A phenylalanine in a loop marks one end of the binding site on this target, a STAS domain-containing protein from Thermonema. The site continues past other loops to a helix bearing both aromatic and acidic side chains. The binder is an 89-residue minibinder. Every structure here is computed, and every gain, loss or tie is an estimate rather than a measurement.

Target sequence: MLSVYECLLLHHSSVREEEHCRTLTLSGFPEESMLADALQCFMKEEEQQAPKPWWIFDFSRLSLLDWSSFQLLGKTLSCRVEHCPPVNGLIFVLPENPFVRVWLEEVLQEVEEEVPVYYVCSCQEAWQLVKKVL

Starting binder: NYNSKNNRVLPAGEDKIIVVPIARSRKKGQYYVGTAVLDKDGEKDLDHEILATADANDPNAKEILKKKAEELDVPEDVRQAMLELIENI

Structure prediction before any mutation:
């Protein structure tokens, strides 16, 4: 089961489904087309499986994305949360590079008006948020 | 190709690259310019630093950033990449 989700790691991304959340993991410095494919996979799983109350974006191993990729992420999430938001919110697990948070906050302004958005520094912190609502 | 209007990618010897990003935060009201050093393939973040900031609402923000970039202790190709990015804000 875990190996099916890990096939996407060859492209600096993976999608995981757990009882309370769906997680998209990015690593390295993926090109925009790889991000687009990863987002499409994430959204397809959310449509085809039981919807999850949490969407987790694990960017802890992400080196950087270019600006057009952040714009794509913001546009994709904005469009989706207008129609089918996760009940509890979005969690972004940040890497150490401060430019990632700056650009995420910039492209997610409209998303933050629709759903709670949390920025955390580790997957453990993300899990603590998920547990708190259980 | 990682070059864009908001970053430049430069070689750093044989096995690394330097990414020079510029960012604006509407929430914080700031411009940020800095560097990230990655391995050759961009898979690992080896170092990163915000090197200059300016108030994005200051009408002189561009000139403030240019002056800061001229004063930084950075390689000349990095400085020129910063100046090019700053010119276009």
């Amino acid at each position: 089961m875990l190996s099916v989700y890990e096939c996407l790691l060859l492209h600096h991304s993976s999608v995981r489904e757990e009882e309370h959340c769906r997680t998209l993991t990015l690593s390295g410095f993926p090109e925009e087309s790889m991000l687009a494919d990863a987002l499409q996979c994430f959204m397809k799983e959310e449509e085809q499986q039981a919807p999850k109350p949490w969407w987790i974006f694990d960017f802890s191993r992400l080196s950087l994305l270019d600006w057009s990729s952040f714009q794509l992420l913001g546009k994709t999430l904005s469009c989706r949360v207008e129609h089918c938001p996760p009940v509890n919110g979005l969690i972004f697990v940040l890497p150490e590079n401060p430019f990632v948070r700056v650009w995420l906050e910039e492209v997610l302004q409209e998303v933050e008006e629709e759903v709670p958005v949390y920025y955390v520094c580790s997957c453990q912190e993300a899990w603590q948020l998920v547990k708190k609502v259980l | 190709n990682y070059n864009s209007k908001n970053n430049r990618v430069l070689p750093a010897g044989e096995d690394k690259i330097i990414v020079v990003p510029i960012a604006r935060s509407r929430k914080k009201g700031q411009y940020y310019v800095g560097t990230a050093v990655l391995d050759k393939d961009g898979e690992k973040d080896l170092d990163h630093e915000i090197l200059a900031t300016a108030d994005a609402n200051d009408p002189n923000a561009k000139e403030i950033l240019k002056k800061k970039a001229e004063e930084l202790d950075v390689p000349e190709d990095v400085r020129q990449a910063m100046l090019e990015l700053i010119e276009n804000i």

The binder's strands lie against target F29, L64, F99 and W103, while its loops reach target S63, W67 and E106. Each step makes an edit to the working design, the best binder so far, and is compared with it.

Step 1. Binder K44, in a loop, only grazes target S63. Does K44R weaken predicted binding?

Prediction: No, it is about equivalent. Arginine also just brushes S63, so the swap probably preserves the charge without adding anything. K44 stays.

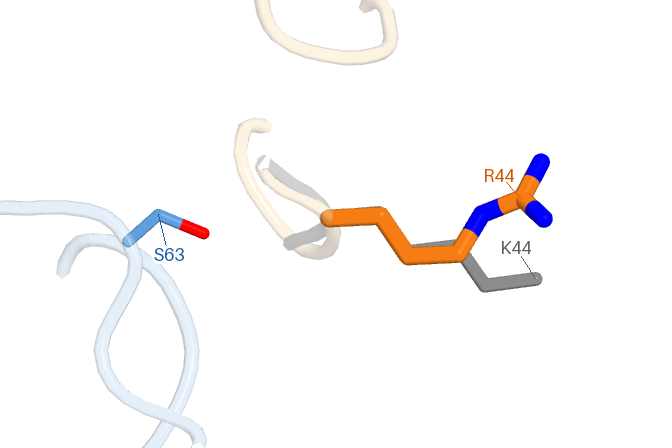
K44R beside target S63, with the old side chain gray, the new one orange and target residues blue. The close-ups each come from a single predicted structure, whose polar contacts are dashed; only those that persist from model to model count as bonds in the text.

Step 2. Binder S25, on the second strand, has marginal contact with target V102 and E106. Is S25Y expected to bind less or more avidly?

Prediction: Less avidly. Tyrosine rests against V102 and E105 and hydrogen-bonds to E105, which also gains a salt bridge from binder K27. However, binder R26 loses its backbone-mediated hydrogen bonds with target E106, suggesting that the bulky ring disturbs a more valuable neighbor. S25 stays.

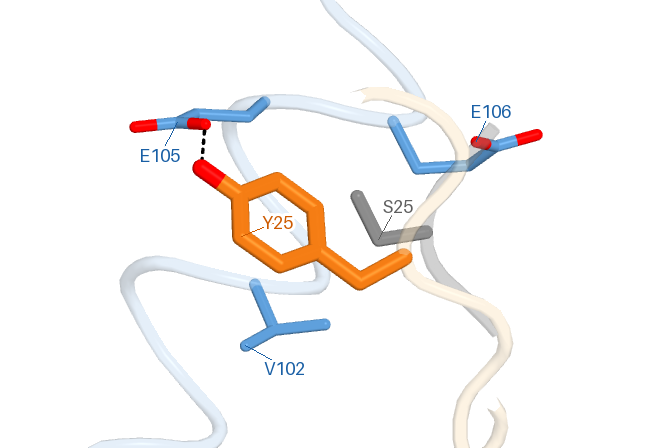
S25Y with target V102, E105 and E106.

Step 3. Binder E49, on the fourth strand, scarcely reaches target F99. How does E49F alter the modelled interaction?

Prediction: It diminishes it. The new ring gets no real purchase on F99 either, and the contacts do not explain the decline. E49 is kept.

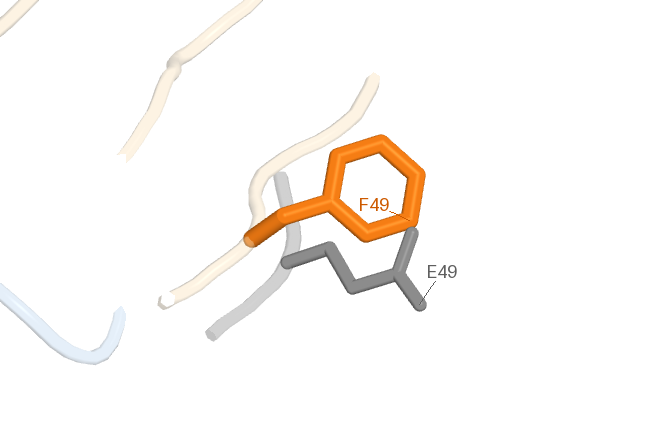
E49F, with no target residue close enough to draw.

Step 4. Binder R26, in a loop, lies against target E106 and Q109, hydrogen-bonds to both and forms a salt bridge with E106. Would you agree that R26N makes a better predicted binder?

Prediction: Disagree; it binds worse. Asparagine hardly reaches either partner, and binder Y2 loses its packing against target F29. The short, neutral amide apparently cannot replace arginine's reach and charge beside the acidic helix. R26 remains.

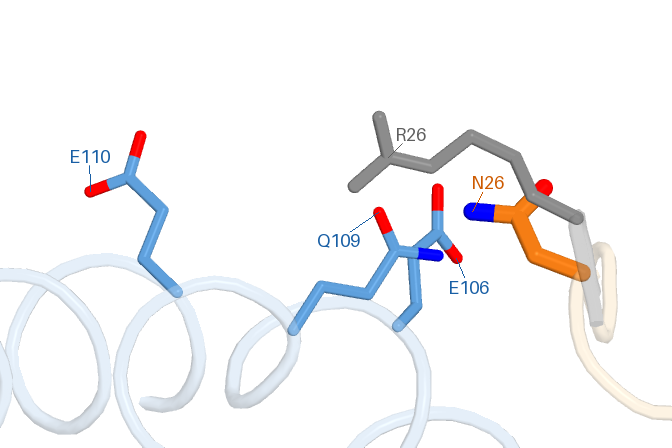
R26N with target E106, Q109 and E110.

Step 5. Binder A23, on the second strand, nestles against target F99 and W103. Is the binder predicted to be weaker with A23S?

Prediction: Yes, far weaker. The variant cannot be placed on the target with confidence, so its contacts are unknown. Plausibly, a hydroxyl pressed against aromatic rings gives up water without finding a good replacement partner. A23 stays.

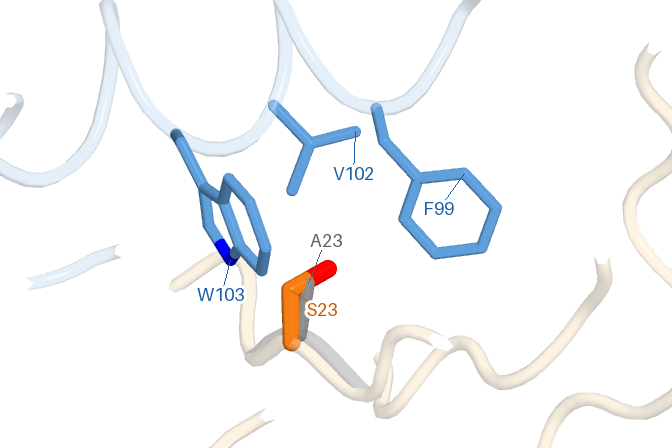
A23S laid onto the earlier design's pose, with target F99, V102 and W103.

Step 6. Binder A36, on the third strand, is only just in contact with target N97. Should A36T bind less or more avidly in the model?

Prediction: More avidly. Threonine hydrogen-bonds to N97, and binder N7 gains a hydrogen bond to the backbone of target W67. Binder L38 and G42 let go of target S63, and R26 loses its bond to the E106 backbone. A short hydroxyl-bearing side chain seems well matched to the nearby amide. A36T joins the working design.

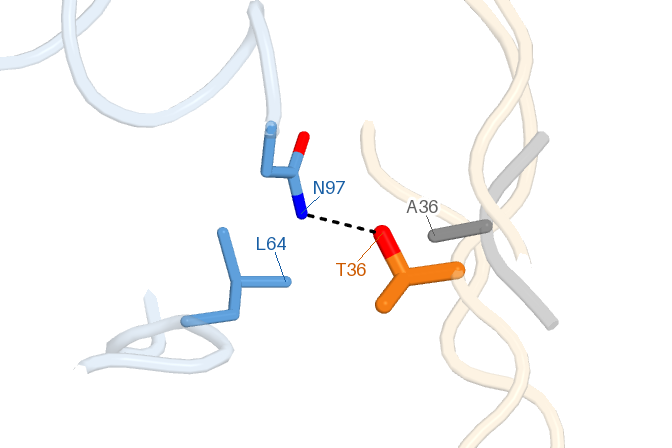
A36T with target L64 and N97.

Step 7. Binder T36 now hydrogen-bonds to target N97. What does T36Q do to the computed interaction?

Prediction: It greatly diminishes it. Glutamine still bonds to N97, leans against it and also reaches the target S63 backbone, while binder L38 and G42 regain S63. Yet binder N7 leaves target D66 and W67, binder V19 leaves target F29, and binder D45 comes close to the like-charged target E96. The longer side chain probably shifts the whole fit. T36 is kept.

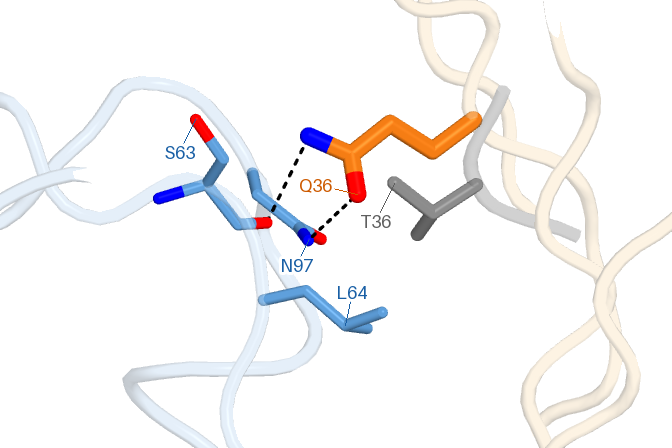
T36Q with target S63, L64 and N97.

Step 8. Binder I50, on the fourth strand, sits against target P98 and F99. Agree or disagree: I50V improves predicted binding?

Prediction: Disagree; it is about equal. Valine gives up P98 but holds F99, which appears sufficient for this smaller, similarly branched residue. I50 stays.

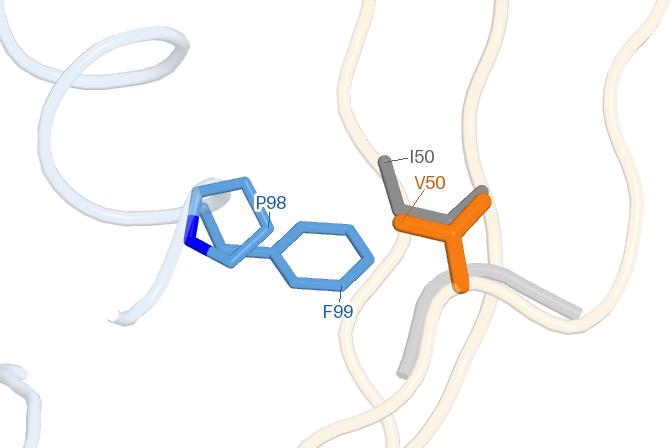
I50V with target P98 and F99.

Step 9. Binder K44 still only skims target S63. With T36 in place, does K44R make a weaker predicted binder?

Prediction: No, again roughly equivalent. Arginine remains peripheral, and although binder R26 recovers its hydrogen bond to the target E106 backbone, no clear advantage follows. K44 remains.

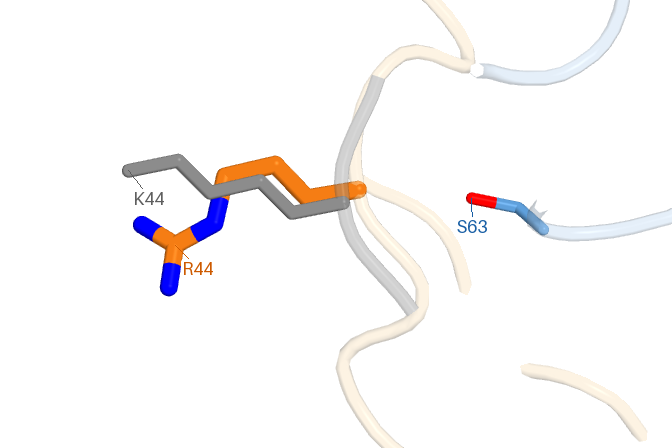
K44R in the T36 design, beside target S63.

Step 10. Binder I22, on the second strand, makes glancing contact with target W103. Is I22Y expected to bind less or more avidly?

Prediction: About equally avidly. The residue hydrogen-bonds to W103 through its backbone, which requires no tyrosine ring. Binder N7 loses target D66 and W67, and binder V19 loses target F29, so gains and losses may cancel. I22 stays.

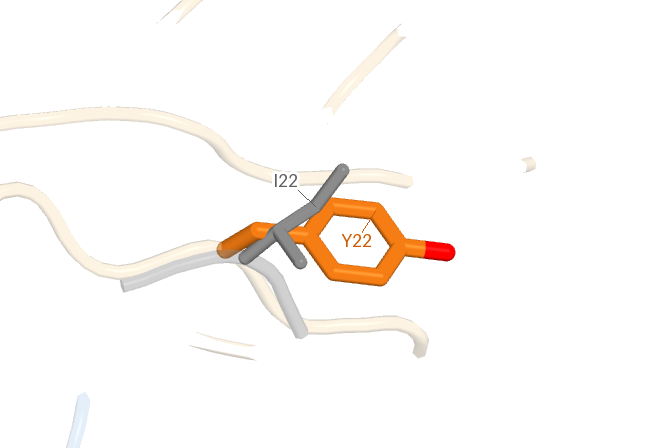
I22Y, with no target residue near enough to show.

Step 11. Binder V9, on the first strand, touches target F29. How does V9L change the modelled interaction?

Prediction: It leaves it essentially unaltered. Leucine has no consistent target contact, suggesting that this position contributes little to holding F29. V9 is kept.

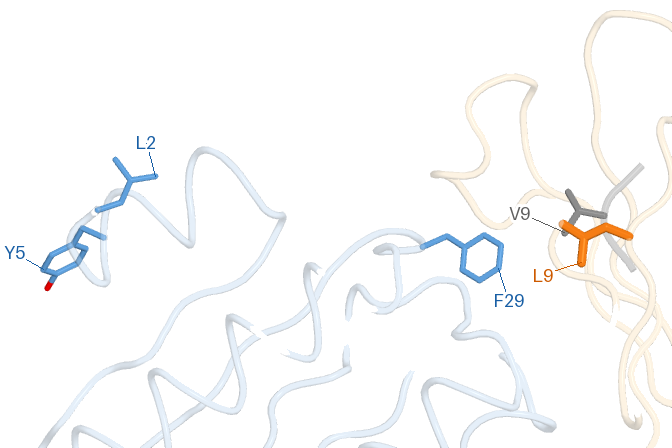
V9L with target L2, Y5 and F29.

Step 12. Binder D45, in a loop, rests against target S63 and hydrogen-bonds to it through its own backbone. Would you agree that D45L is the better predicted binder?

Prediction: Disagree; it binds far worse. The backbone bond survives, but leucine lies against target E96 and N97 instead of S63. A hydrophobic side chain probably suits these polar neighbors poorly. D45 stays.

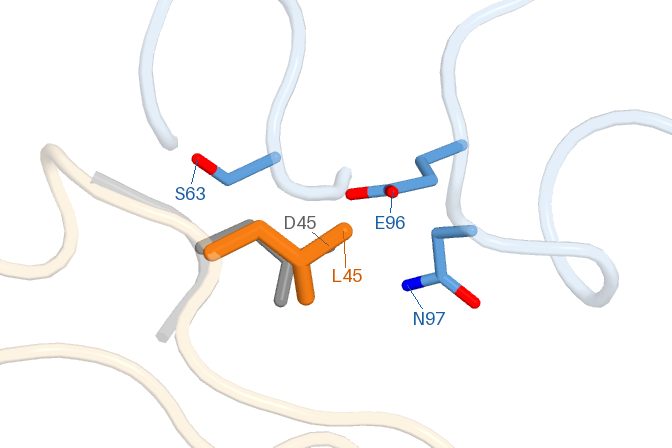
D45L with target S63, E96 and N97.

Step 13. D45N changes the same binder aspartate, next to target S63, into its neutral amide. Is predicted binding weaker?

Prediction: Yes, weaker. Asparagine preserves the S63 contacts and binder Y2 gains a hydrogen bond to the target F29 backbone, but binder N7 loses target D66 and W67. Since asparagine costs less than leucine, polarity and shape likely matter, and the charge may help too, though no contact shows how. D45 remains.

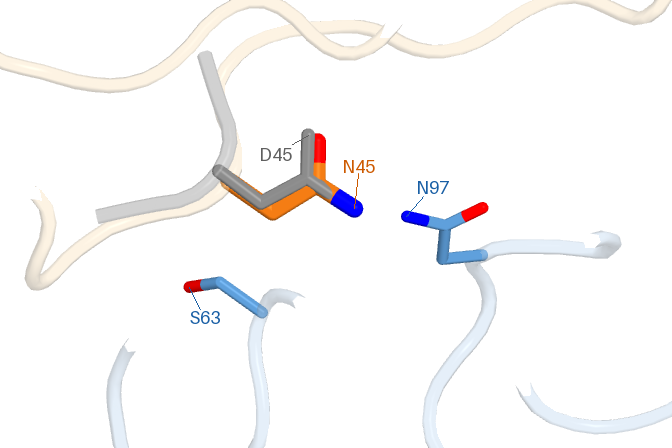
D45N with target S63 and N97.

Step 14. Binder V19, on the second strand, fits against target F29 and L64. Does V19I bind less or more avidly in the model?

Prediction: Less avidly. Isoleucine keeps both partners, while binder N7 parts from target D66 and W67. The extra carbon may crowd a spot that valine already fills. V19 stays.

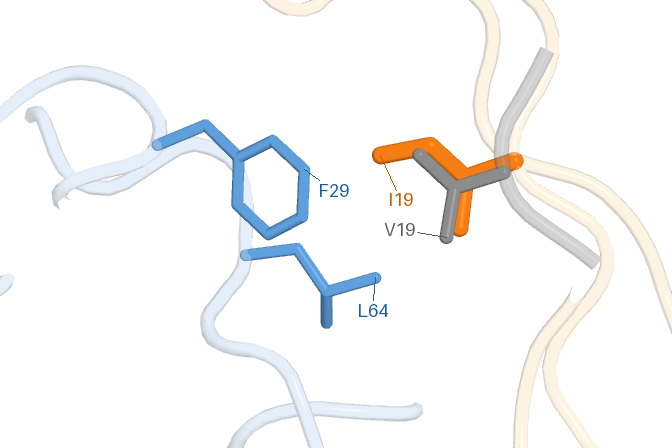
V19I with target F29 and L64.

Step 15. Binder I50 still lies against target P98 and F99. What effect does I50L have on the computed interaction?

Prediction: The interaction is diminished. Leucine touches the same residues, and binder N7 again loses target D66 and W67. Valine was tolerated here, so branching next to the backbone, which suits strands, may matter more than size. I50 is kept.

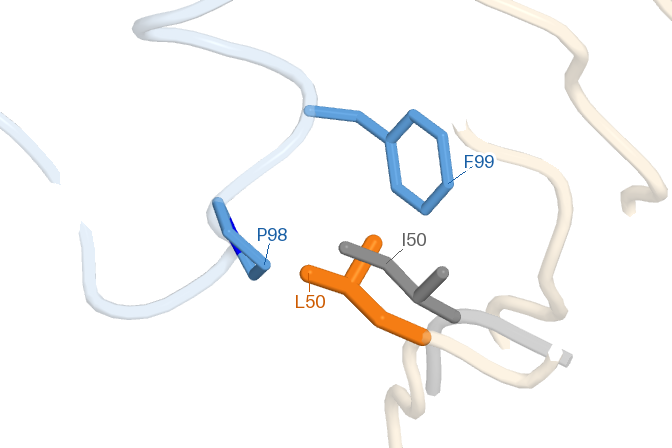
I50L with target P98 and F99.

Step 16. Binder K40, in a loop, has no lasting contact with the target. Agree or disagree: K40M improves predicted binding?

Prediction: Disagree; it binds worse. Methionine finds no steady partner either. Binder N7 loses target D66 and W67, but that also happened with the neutral I22Y edit, so the contacts leave the cause unclear. K40 stays.

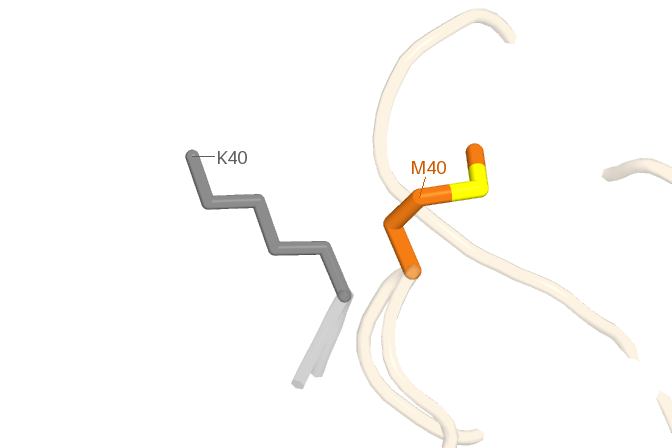
K40M, with no target residue within drawing range.

Step 17. In the working design, binder Y2, in the N-terminal loop, leans on target E31. Does Y2R make a weaker predicted binder?

Prediction: No, a stronger one. Arginine lies along target F29 and E31, hydrogen-bonds to the backbones of F29 and P30, and forms a salt bridge with D66. Binder R26 loses its own backbone's bond to target E106. A long, positive hydrogen-bond donor likely suits this mix of carbonyls and acids better than tyrosine. Y2R is carried forward.

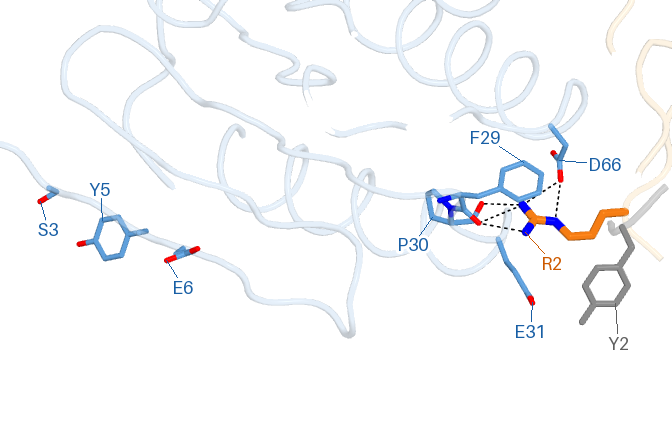
Y2R with nearby target residues, including F29, P30, E31 and D66.

Step 18. Binder N7, on the first strand, touches target D66 and hydrogen-bonds to the W67 backbone. Is N7Q expected to bind less or more avidly?

Prediction: More avidly. Glutamine keeps those contacts and adds a hydrogen bond to D66, probably thanks to its extra length. Binder R26 regains its backbone-mediated bonds with target E106, while binder I22 loses a backbone bond to target W103 and binder A23 loses contact with target V102. N7Q is adopted.

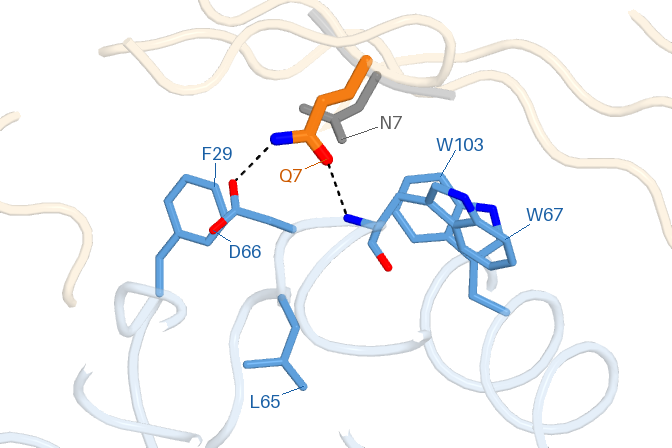
N7Q with nearby target residues, including L65, D66 and W67.

The best design overall carries Y2R/N7Q/A36T. It is predicted to bind far better than the starting binder, and its interface is modelled with confidence.

Final binder: NRNSKNQRVLPAGEDKIIVVPIARSRKKGQYYVGTTVLDKDGEKDLDHEILATADANDPNAKEILKKKAEELDVPEDVRQAMLELIENI

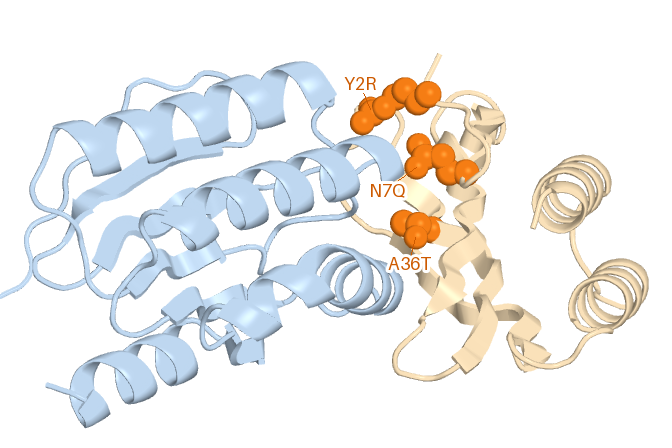
The whole final complex, with the target pale blue, the binder pale orange and the side chains that differ from the start as orange spheres.

The predictions favor compact, nonpolar side chains against the target's hydrophobic patches: binder A23 at F99 and W103, V19 at F29 and L64, and isoleucine or valine at position 50 beside F99. Binder P21, Y32 and L38 also cover these patches, though no step tests them.

At the polar edges, the predictions favor side chains of the right reach. Arginine suits binder position 2, near target D66 and the F29 and P30 backbones, and position 26, near target E106, Q109 and E110. Glutamine at binder position 7 spans target D66 and W67, threonine at 36 meets target N97, and aspartate at 45 sits by target S63. Binder positions 9, 22 and 44 tolerate the edits tried.

They disfavor a hydroxyl at binder position 23, extra bulk at 19, 25 or 36, leucine at 50, and loss of the charged residues at 26, 40, 45 or 49. Extra local contacts alone are a poor guide, since they can come at the expense of the fit elsewhere on this target.